# Reading a Charged, Greasy Groove: Designing a Minibinder Strand by Strand

How do you build a small protein against a surface that is both strongly charged and partly greasy? The target here is a pyridoxamine 5'-phosphate oxidase family protein from Acetobacteraceae. Its site carries four arginines, R44, R77, R141 and R143, with the acids E41 and D81 nearby. Among them lie L45, L79 and L134, along with H48, which can both hydrogen-bond and pack. A binder has to answer each patch in kind.

The structures and the verdicts below are computed; nobody has measured binding.

Target sequence: MDQVQTLDQGSDPGHIIEDEAALRASYPPARYLRILDRLDEGSRLFIHRSPLLIIGSADAESGIDLSPRGGSPGFVRVLNDYRLAIPDRAGNNRLDTMRNILVTRQVGLFFLVPGTPETLRIKGEARLSTDPQLISGFTPRDRGNLAIVVTVHCAFIHCAKALNHAQIWSSATTLT

The binder is a 68-residue minibinder whose strands and loops face this site. It is the first template, the design each new one is compared with.

Starting binder sequence: MVKAKIVEFDDEYSLIVYDDDKNEDFIRIDYLKKLKLFLVYIDEESEPTEEDLEFIAEEVKKFIELVK

Structure prediction before any mutation:
Amino acid sequence: MDQVQTLDQGSDPGHIIEDEAALRASYPPARYLRILDRLDEGSRLFIHRSPLLIIGSADAESGIDLSPRGGSPGFVRVLNDYRLAIPDRAGNNRLDTMRNILVTRQVGLFFLVPGTPETLRIKGEARLSTDPQLISGFTPRDRGNLAIVVTVHCAFIHCAKALNHAQIWSSATTLT
Amino acid sequence: MVKAKIVEFDDEYSLIVYDDDKNEDFIRIDYLKKLKLFLVYIDEESEPTEEDLEFIAEEVKKFIELVK
């Protein structure tokens, strides 16, 4: 009789990592990250070069939503060392991010710049604004009906080897 | 008609030159006050006329004088 092995998701307790000590045994010592509660000049310049981010948000049930946001390089405006504004372009029919922000305010931002494996990662609290002065600060093509204003709680730049492994920036030029 | 506006944030000025009628963004220049650095973003898909370019050049000159 041929038995099909059902993968019980590798849920055998002897193979599940349940604490930091067990986790640490599988990995080399952690490397230090420079994590700030504000945007330094490096992060500011990264945002100015970035045409693309992924915004993460949480619903009331701890469900996670991920949504890409794009525009011209620097479409996200840096208001000061502690705050930035993301435009929400007109005609966007997906309101899940906005609904989550109204309920939990928690966001994660993951900025990308084509051509580099560096990423800027931000944790923060978001609010939705219709302030006309703020919205007028976006380039017209980037502009929308509102802005997502993020107060920065954690920010750091990290080199993501996964981007190099995926060759995310190198392979598009071989197809026509 | 071509327009220009200057936006000030706490630590930056931005010049934006655009034409709403043509739905074209020609250029954005960000001046980072603390770094004293100009960042220039040109929309490669825009098609400015010679008159548009003269307007852009004049507005850029004004912006440089304003922030210095």

## The charged middle of the sheet

Begin on binder strand 3. R28 hydrogen-bonds to target S72, T139 and the backbone of P73, though it also sits near the like-charged R77. D30 hydrogen-bonds to H48, packs against it and forms a salt bridge with R77. Is the R28H + D30Y design worse at binding the target than the template? Yes, by a large margin, in the prediction. The model finds no reliable placement for either new side chain. One likely reason is that neutral tyrosine gives up the negative charge facing R77. The template stays as it was.

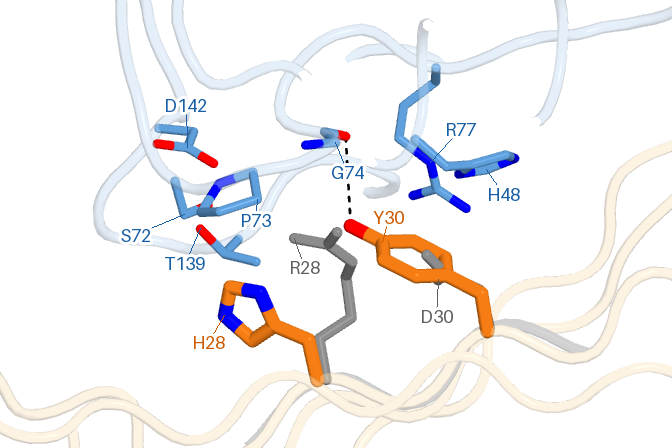
Binder substitutions R28H and D30Y, with the old side chains in gray, the new ones in orange and target residues including H48, P73, R77 and T139 in blue. Here and below, any dashes link polar atoms that lie close in one sampled model; the text follows the consensus of the predictions, so the two can differ.

Now keep R28 and change its neighbors. D30 has the contacts just described, L32 packs on target R44 and H48, and L35, in the loop that follows, packs on E41 and L45. Does D30Q + L32E + L35Y improve binding, or is it a liability? It is predicted to be a severe liability. Q30 still hydrogen-bonds to H48 but only packs on R77. E32 gains a salt bridge with R44, while E12 elsewhere loses its own. Y35 keeps E41 but not L45. Perhaps the new charge at 32 merely replaces charge pairing lost nearby. The template is unchanged.

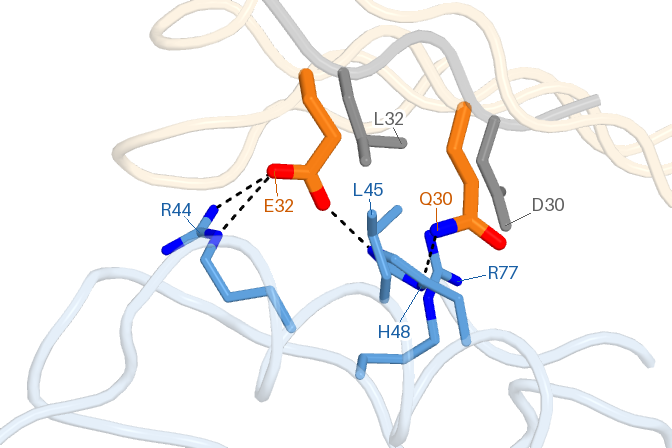
Binder substitutions D30Q and L32E near target residues R44, L45, H48 and R77.

E12, on strand 2, forms salt bridges with both R44 and R77 and hydrogen-bonds to H48. L35 packs on E41 and L45. Any binding penalty from E12R + L35N? Yes, a large one is predicted, and neither new residue settles into a dependable position. E12R probably hurts by setting a positive charge among the target's arginines, though the pair was not tested separately. The template holds.

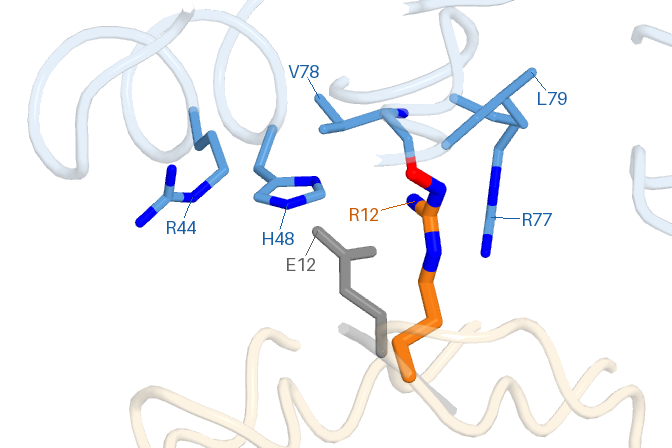
Binder substitution E12R near target residues R44, H48, R77 and L79.

S14 hydrogen-bonds to R77 from strand 2. D25, on strand 3, packs on T139, P140 and R141, and its side chain hydrogen-bonds to the backbone of R141. Is the S14D + D25H design worse at binding than the template? Yes, far worse by prediction, even though D14 gains a salt bridge with R77. H25 keeps its packing on T139 and R141 but loses P140 and the hydrogen bond. A plausible cost is the loss of an acid beside R141. The template does not move.

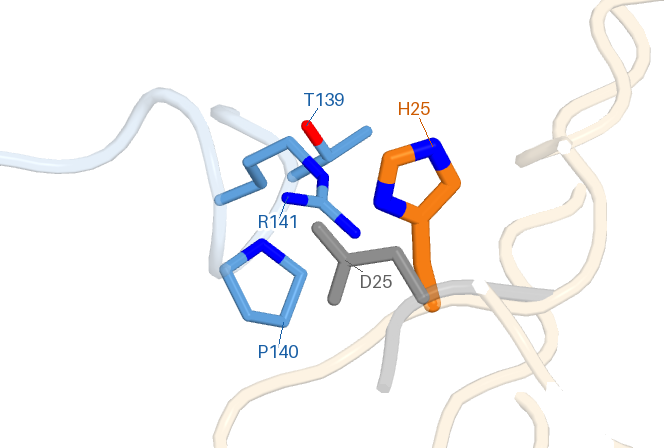
Binder substitution D25H near target residues T139, P140 and R141.

## Loops and the outer strand

K3 has no steady target contact. D10 pairs backbone to backbone with L79, hydrogen-bonds to N80 and packs on it. D43 forms a salt bridge with R141. Does K3V + D10E + D43E improve binding, or is it a liability? It improves predicted binding, and all three substitutions join the template. Yet V3 still touches nothing steadily, and E10 and E43 keep the contacts of the residues they replace. Small shifts occur elsewhere, such as D25 gaining a hydrogen bond to T139, but the contacts do not explain the gain.

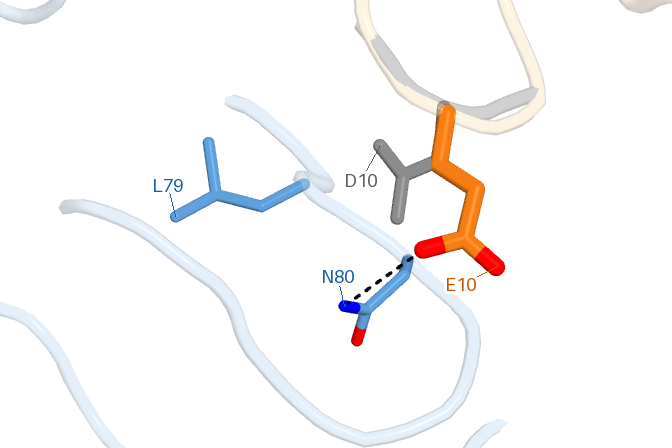
Binder substitution D10E near target residues L79 and N80.

In this template R28 hydrogen-bonds to the backbone of G74 and packs on R77 and T139. On strand 4, L39 packs on H48, while Y41 hydrogen-bonds to H48, through both its side chain and backbone, and packs on P73. Any binding penalty from R28W + L39G + Y41H? Yes, a heavy one is predicted, with all three new residues poorly resolved in the model. Glycine has no side chain with which to cover H48, which may contribute. The template remains.

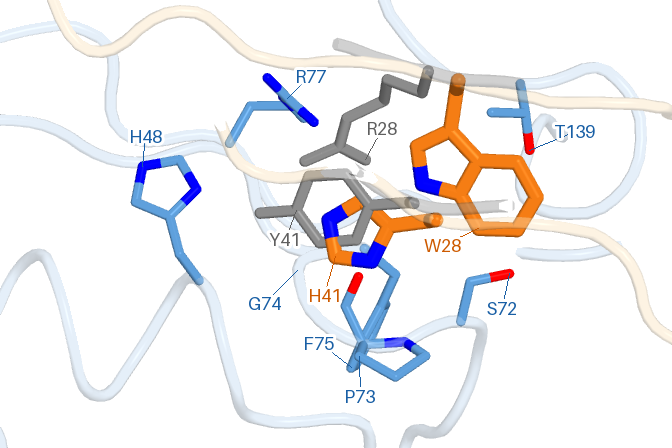
Binder substitutions R28W and Y41H near target residues H48, P73, G74, R77 and T139.

Consider three histidines at once. K34 forms a salt bridge with D81, L35 packs on E41 and L45, and L39 packs on H48. Is the K34H + L35H + L39H design worse at binding than the template? Yes, much worse in the prediction, and no histidine finds a trustworthy placement. Replacing two greasy leucines with more polar rings is a likely part of the problem. The template is kept.

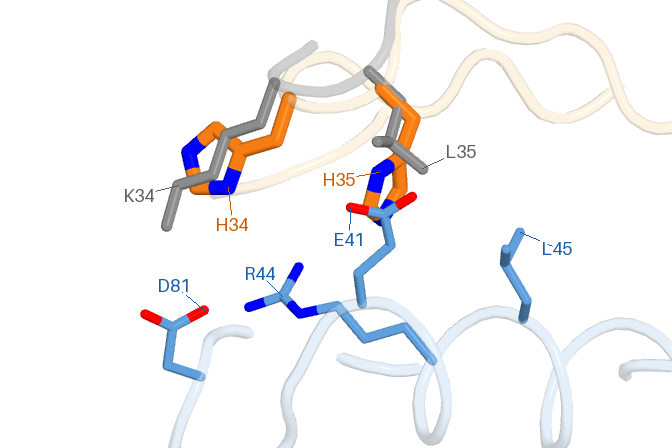
Binder substitutions K34H and L35H near target residues E41, R44, L45 and D81.

What if D30 keeps its charge but grows longer? D30 still bridges to R77 and contacts H48, and R28 still holds G74, R77 and T139. Does R28H + D30E improve binding, or is it a liability? It is a large predicted liability, and the model again cannot place the pair with confidence. Since glutamate is also an acid, charge alone may not be enough at position 30; its extra length may fit poorly. R28H could equally be to blame. The template stands.

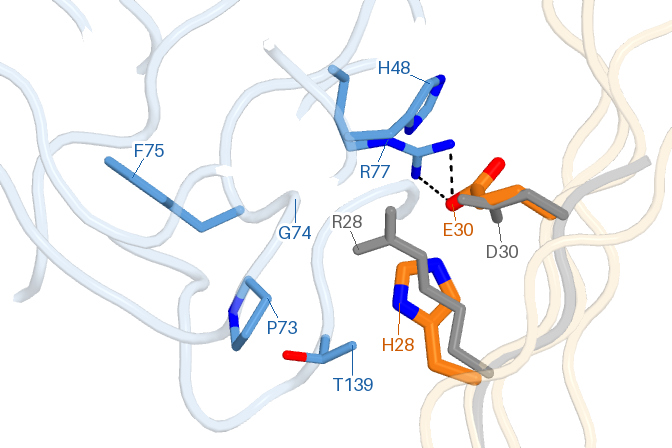
Binder substitutions R28H and D30E near target residues H48, P73, G74, R77 and T139.

## The loop facing R77, L79 and N80

F9 packs on R77 and L79. E10 holds L79 and N80, and D30 holds H48 and R77. Any binding penalty from F9R + E10S + D30A? Yes, and the prediction makes it a large one. R9 packs only on L79, S10 makes faint contact with L79 and N80, and A30 just grazes H48. E12 and S14 also lose their links to R77. Adding a positive charge near R77 while removing negative ones probably works against the site. The template is unaltered.

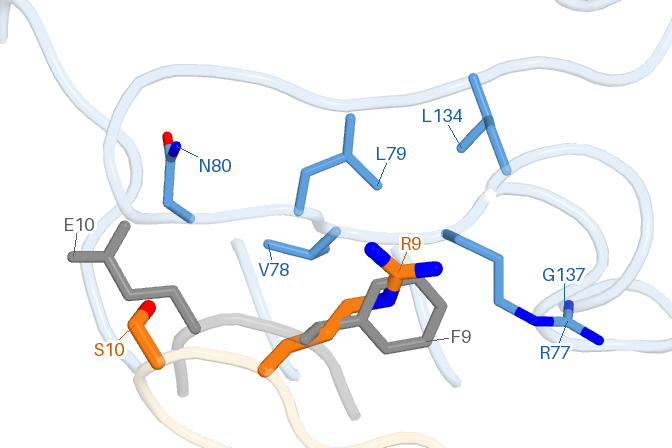
Binder substitutions F9R and E10S near target residues R77, L79, N80 and L134.

A gentler change at F9 comes with two others. K5, on strand 1, packs on S136, F9 packs on R77 and L79, and E45 has no steady contact. Is the K5D + F9I + E45Q design worse at binding than the template? Yes, it is predicted to be plainly worse. D5 loses S136, I9 keeps both of its partners, and Q45 still touches nothing steadily. The missing aromatic ring at position 9 may matter, but the contacts do not settle which substitution costs most. The template carries on.

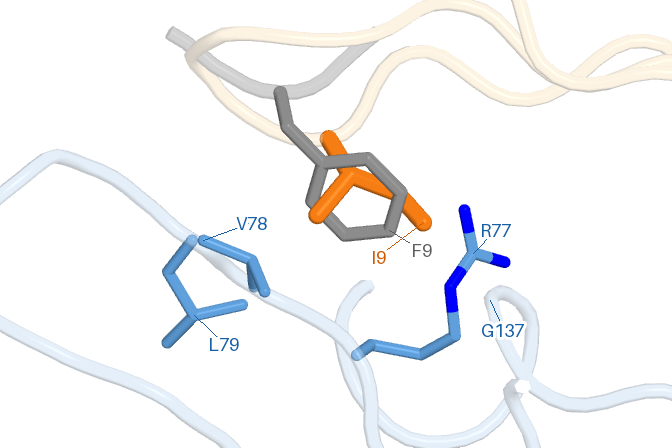
Binder substitution F9I near target residues R77, V78, L79 and G137.

S14 hydrogen-bonds to R77, Y18 on the same strand packs on P140, and L35 packs on E41 and L45. Does S14Q + Y18L + L35M improve binding, or is it a liability? It is a serious liability, by prediction, and none of the three has a clear modelled position. Glutamine is much larger than serine, so crowding near R77 is one possible cause. The template stays put.

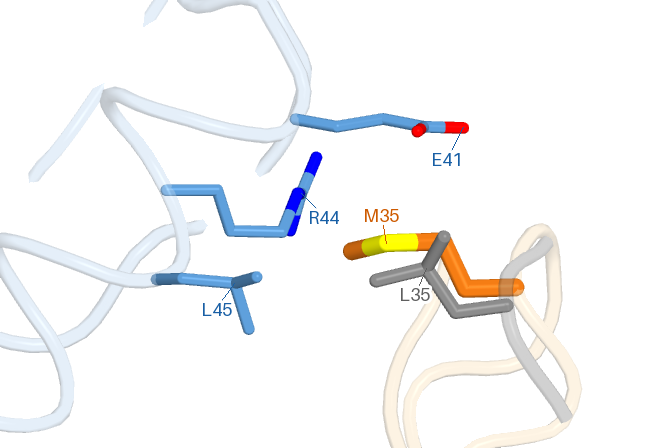
Binder substitution L35M near target residues E41, R44 and L45.

E12 bridges R44 and R77 and hydrogen-bonds to H48; R28 holds G74, R77 and T139. Any binding penalty from E12V + R28N? Yes, a large predicted penalty, with neither replacement reliably placed. Valine cannot supply the negative charge that E12 offers the two arginines, a likely share of the loss. The template is retained.

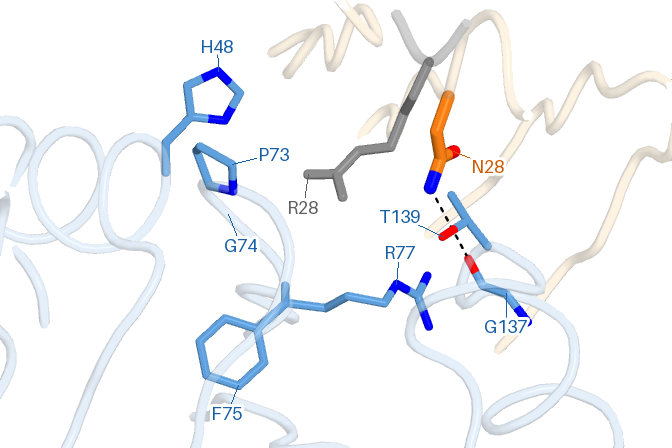
Binder substitution R28N near target residues P73, G74, R77 and T139.

## The rim around R141 and R143

Y18 packs on P140, L35 on E41 and L45, and L39 on H48. Is the Y18E + L35M + L39I design worse at binding than the template? No, it is predicted to be better, and all three substitutions are carried forward. E18 still packs on P140 and adds a salt bridge with R143. M35 and I39 keep their predecessors' contacts. The new charge pair is a reasonable explanation, though the three were not separated.

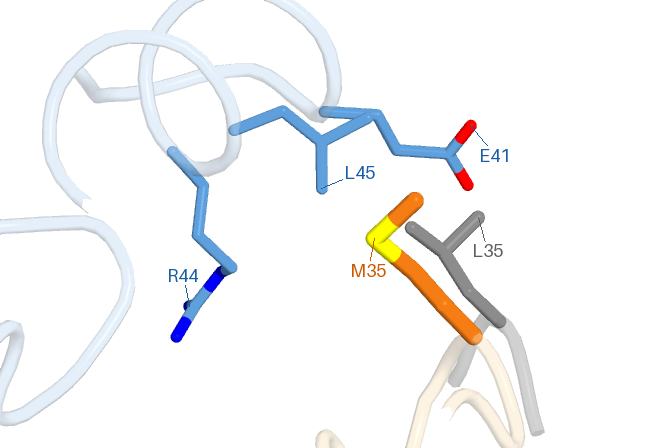
Binder substitution L35M near target residues E41, R44 and L45, in the design that also carries Y18E and L39I.

Y13, on strand 2, has no steady target contact, while E43 packs on R141 and forms a salt bridge with it. Does Y13I + E43Q improve binding, or is it a liability? It improves predicted binding, and both substitutions enter the template. I13 still makes no steady contact, and Q43 packs on R141 without the salt bridge. Losing that bridge would not suggest a gain, so the contacts leave this result unexplained.

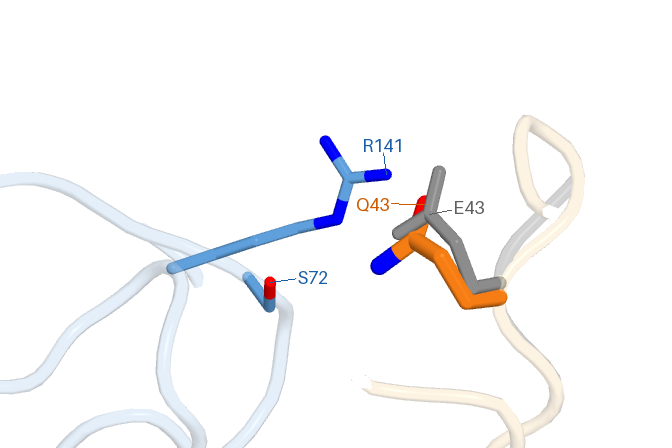
Binder substitution E43Q near target residues S72 and R141.

N23 and E24, on strand 3, lie only lightly against the target near P140, with E24 also close to R141. Y41 hydrogen-bonds to H48 and its backbone and packs on P73 and G74. Any binding penalty from N23L + E24R + Y41F? Yes, a plain one is predicted. L23 and R24 still make only slight contact. F41 packs on H48, P73 and G74 but loses both hydrogen bonds, as expected without tyrosine's hydroxyl, and this may outweigh a new salt bridge between D20 and R143. The template is left as it was.

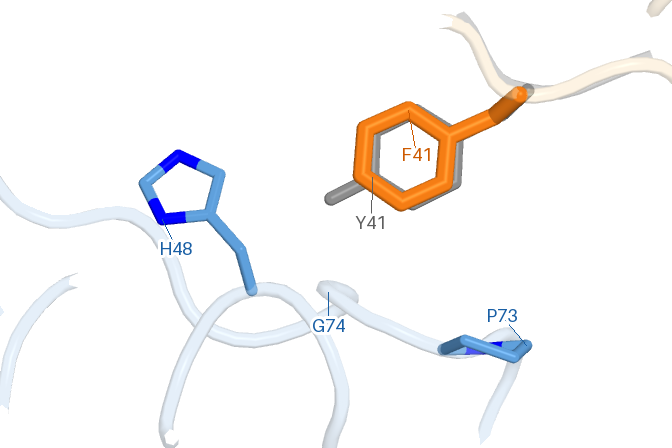
Binder substitution Y41F near target residues H48, P73 and G74.

The overall best is therefore the template carrying K3V, D10E, Y13I, Y18E, L35M, L39I and Q43 in place of the original D43. It is predicted to bind far better than the starting design.

Final binder sequence: MVVAKIVEFEDEISLIVEDDDKNEDFIRIDYLKKMKLFIVYIQEESEPTEEDLEFIAEEVKKFIELVK

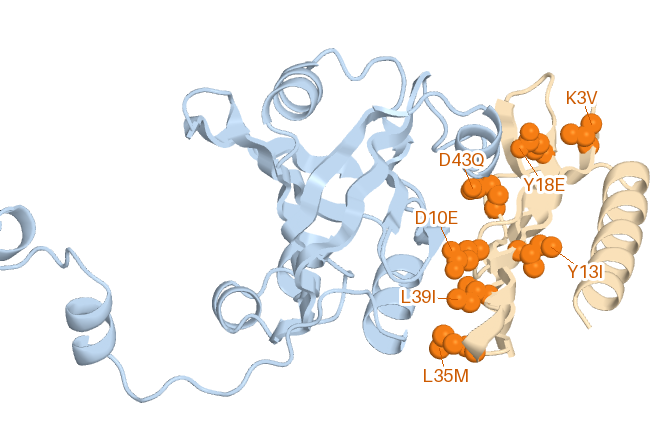
The whole final complex, with the target in pale blue, the binder in pale orange and the side chains that differ from the start as orange spheres.

## What this target wants from a binder

The predictions favor acids opposite the arginines: E12 toward R44 and R77, D30 toward R77 and H48, D25 toward R141 and E18 toward R143. At position 30 every replacement tried, even glutamate, came in a design that scored far worse, so a short acid looks safest. R28 is the exception to the charge rule. It lies near R77, yet every design replacing it fell far behind, always with other changes alongside.

Around the acids, the predictions favor an aromatic F9 on R77 and L79, a glutamate at 10 by N80, a small serine at 14, and Y41 with its hydroxyl near H48. Positions 35 and 39 suit flexible or branched greasy side chains, such as M35 over L45 and I39 over H48. Avoid polar replacements there, and avoid putting new positive charge at 9 or 12. Near R141, Q43 seems sufficient without a charge. Most of these substitutions were tested in groups, so treat each lesson as a strong hint to be tested alone.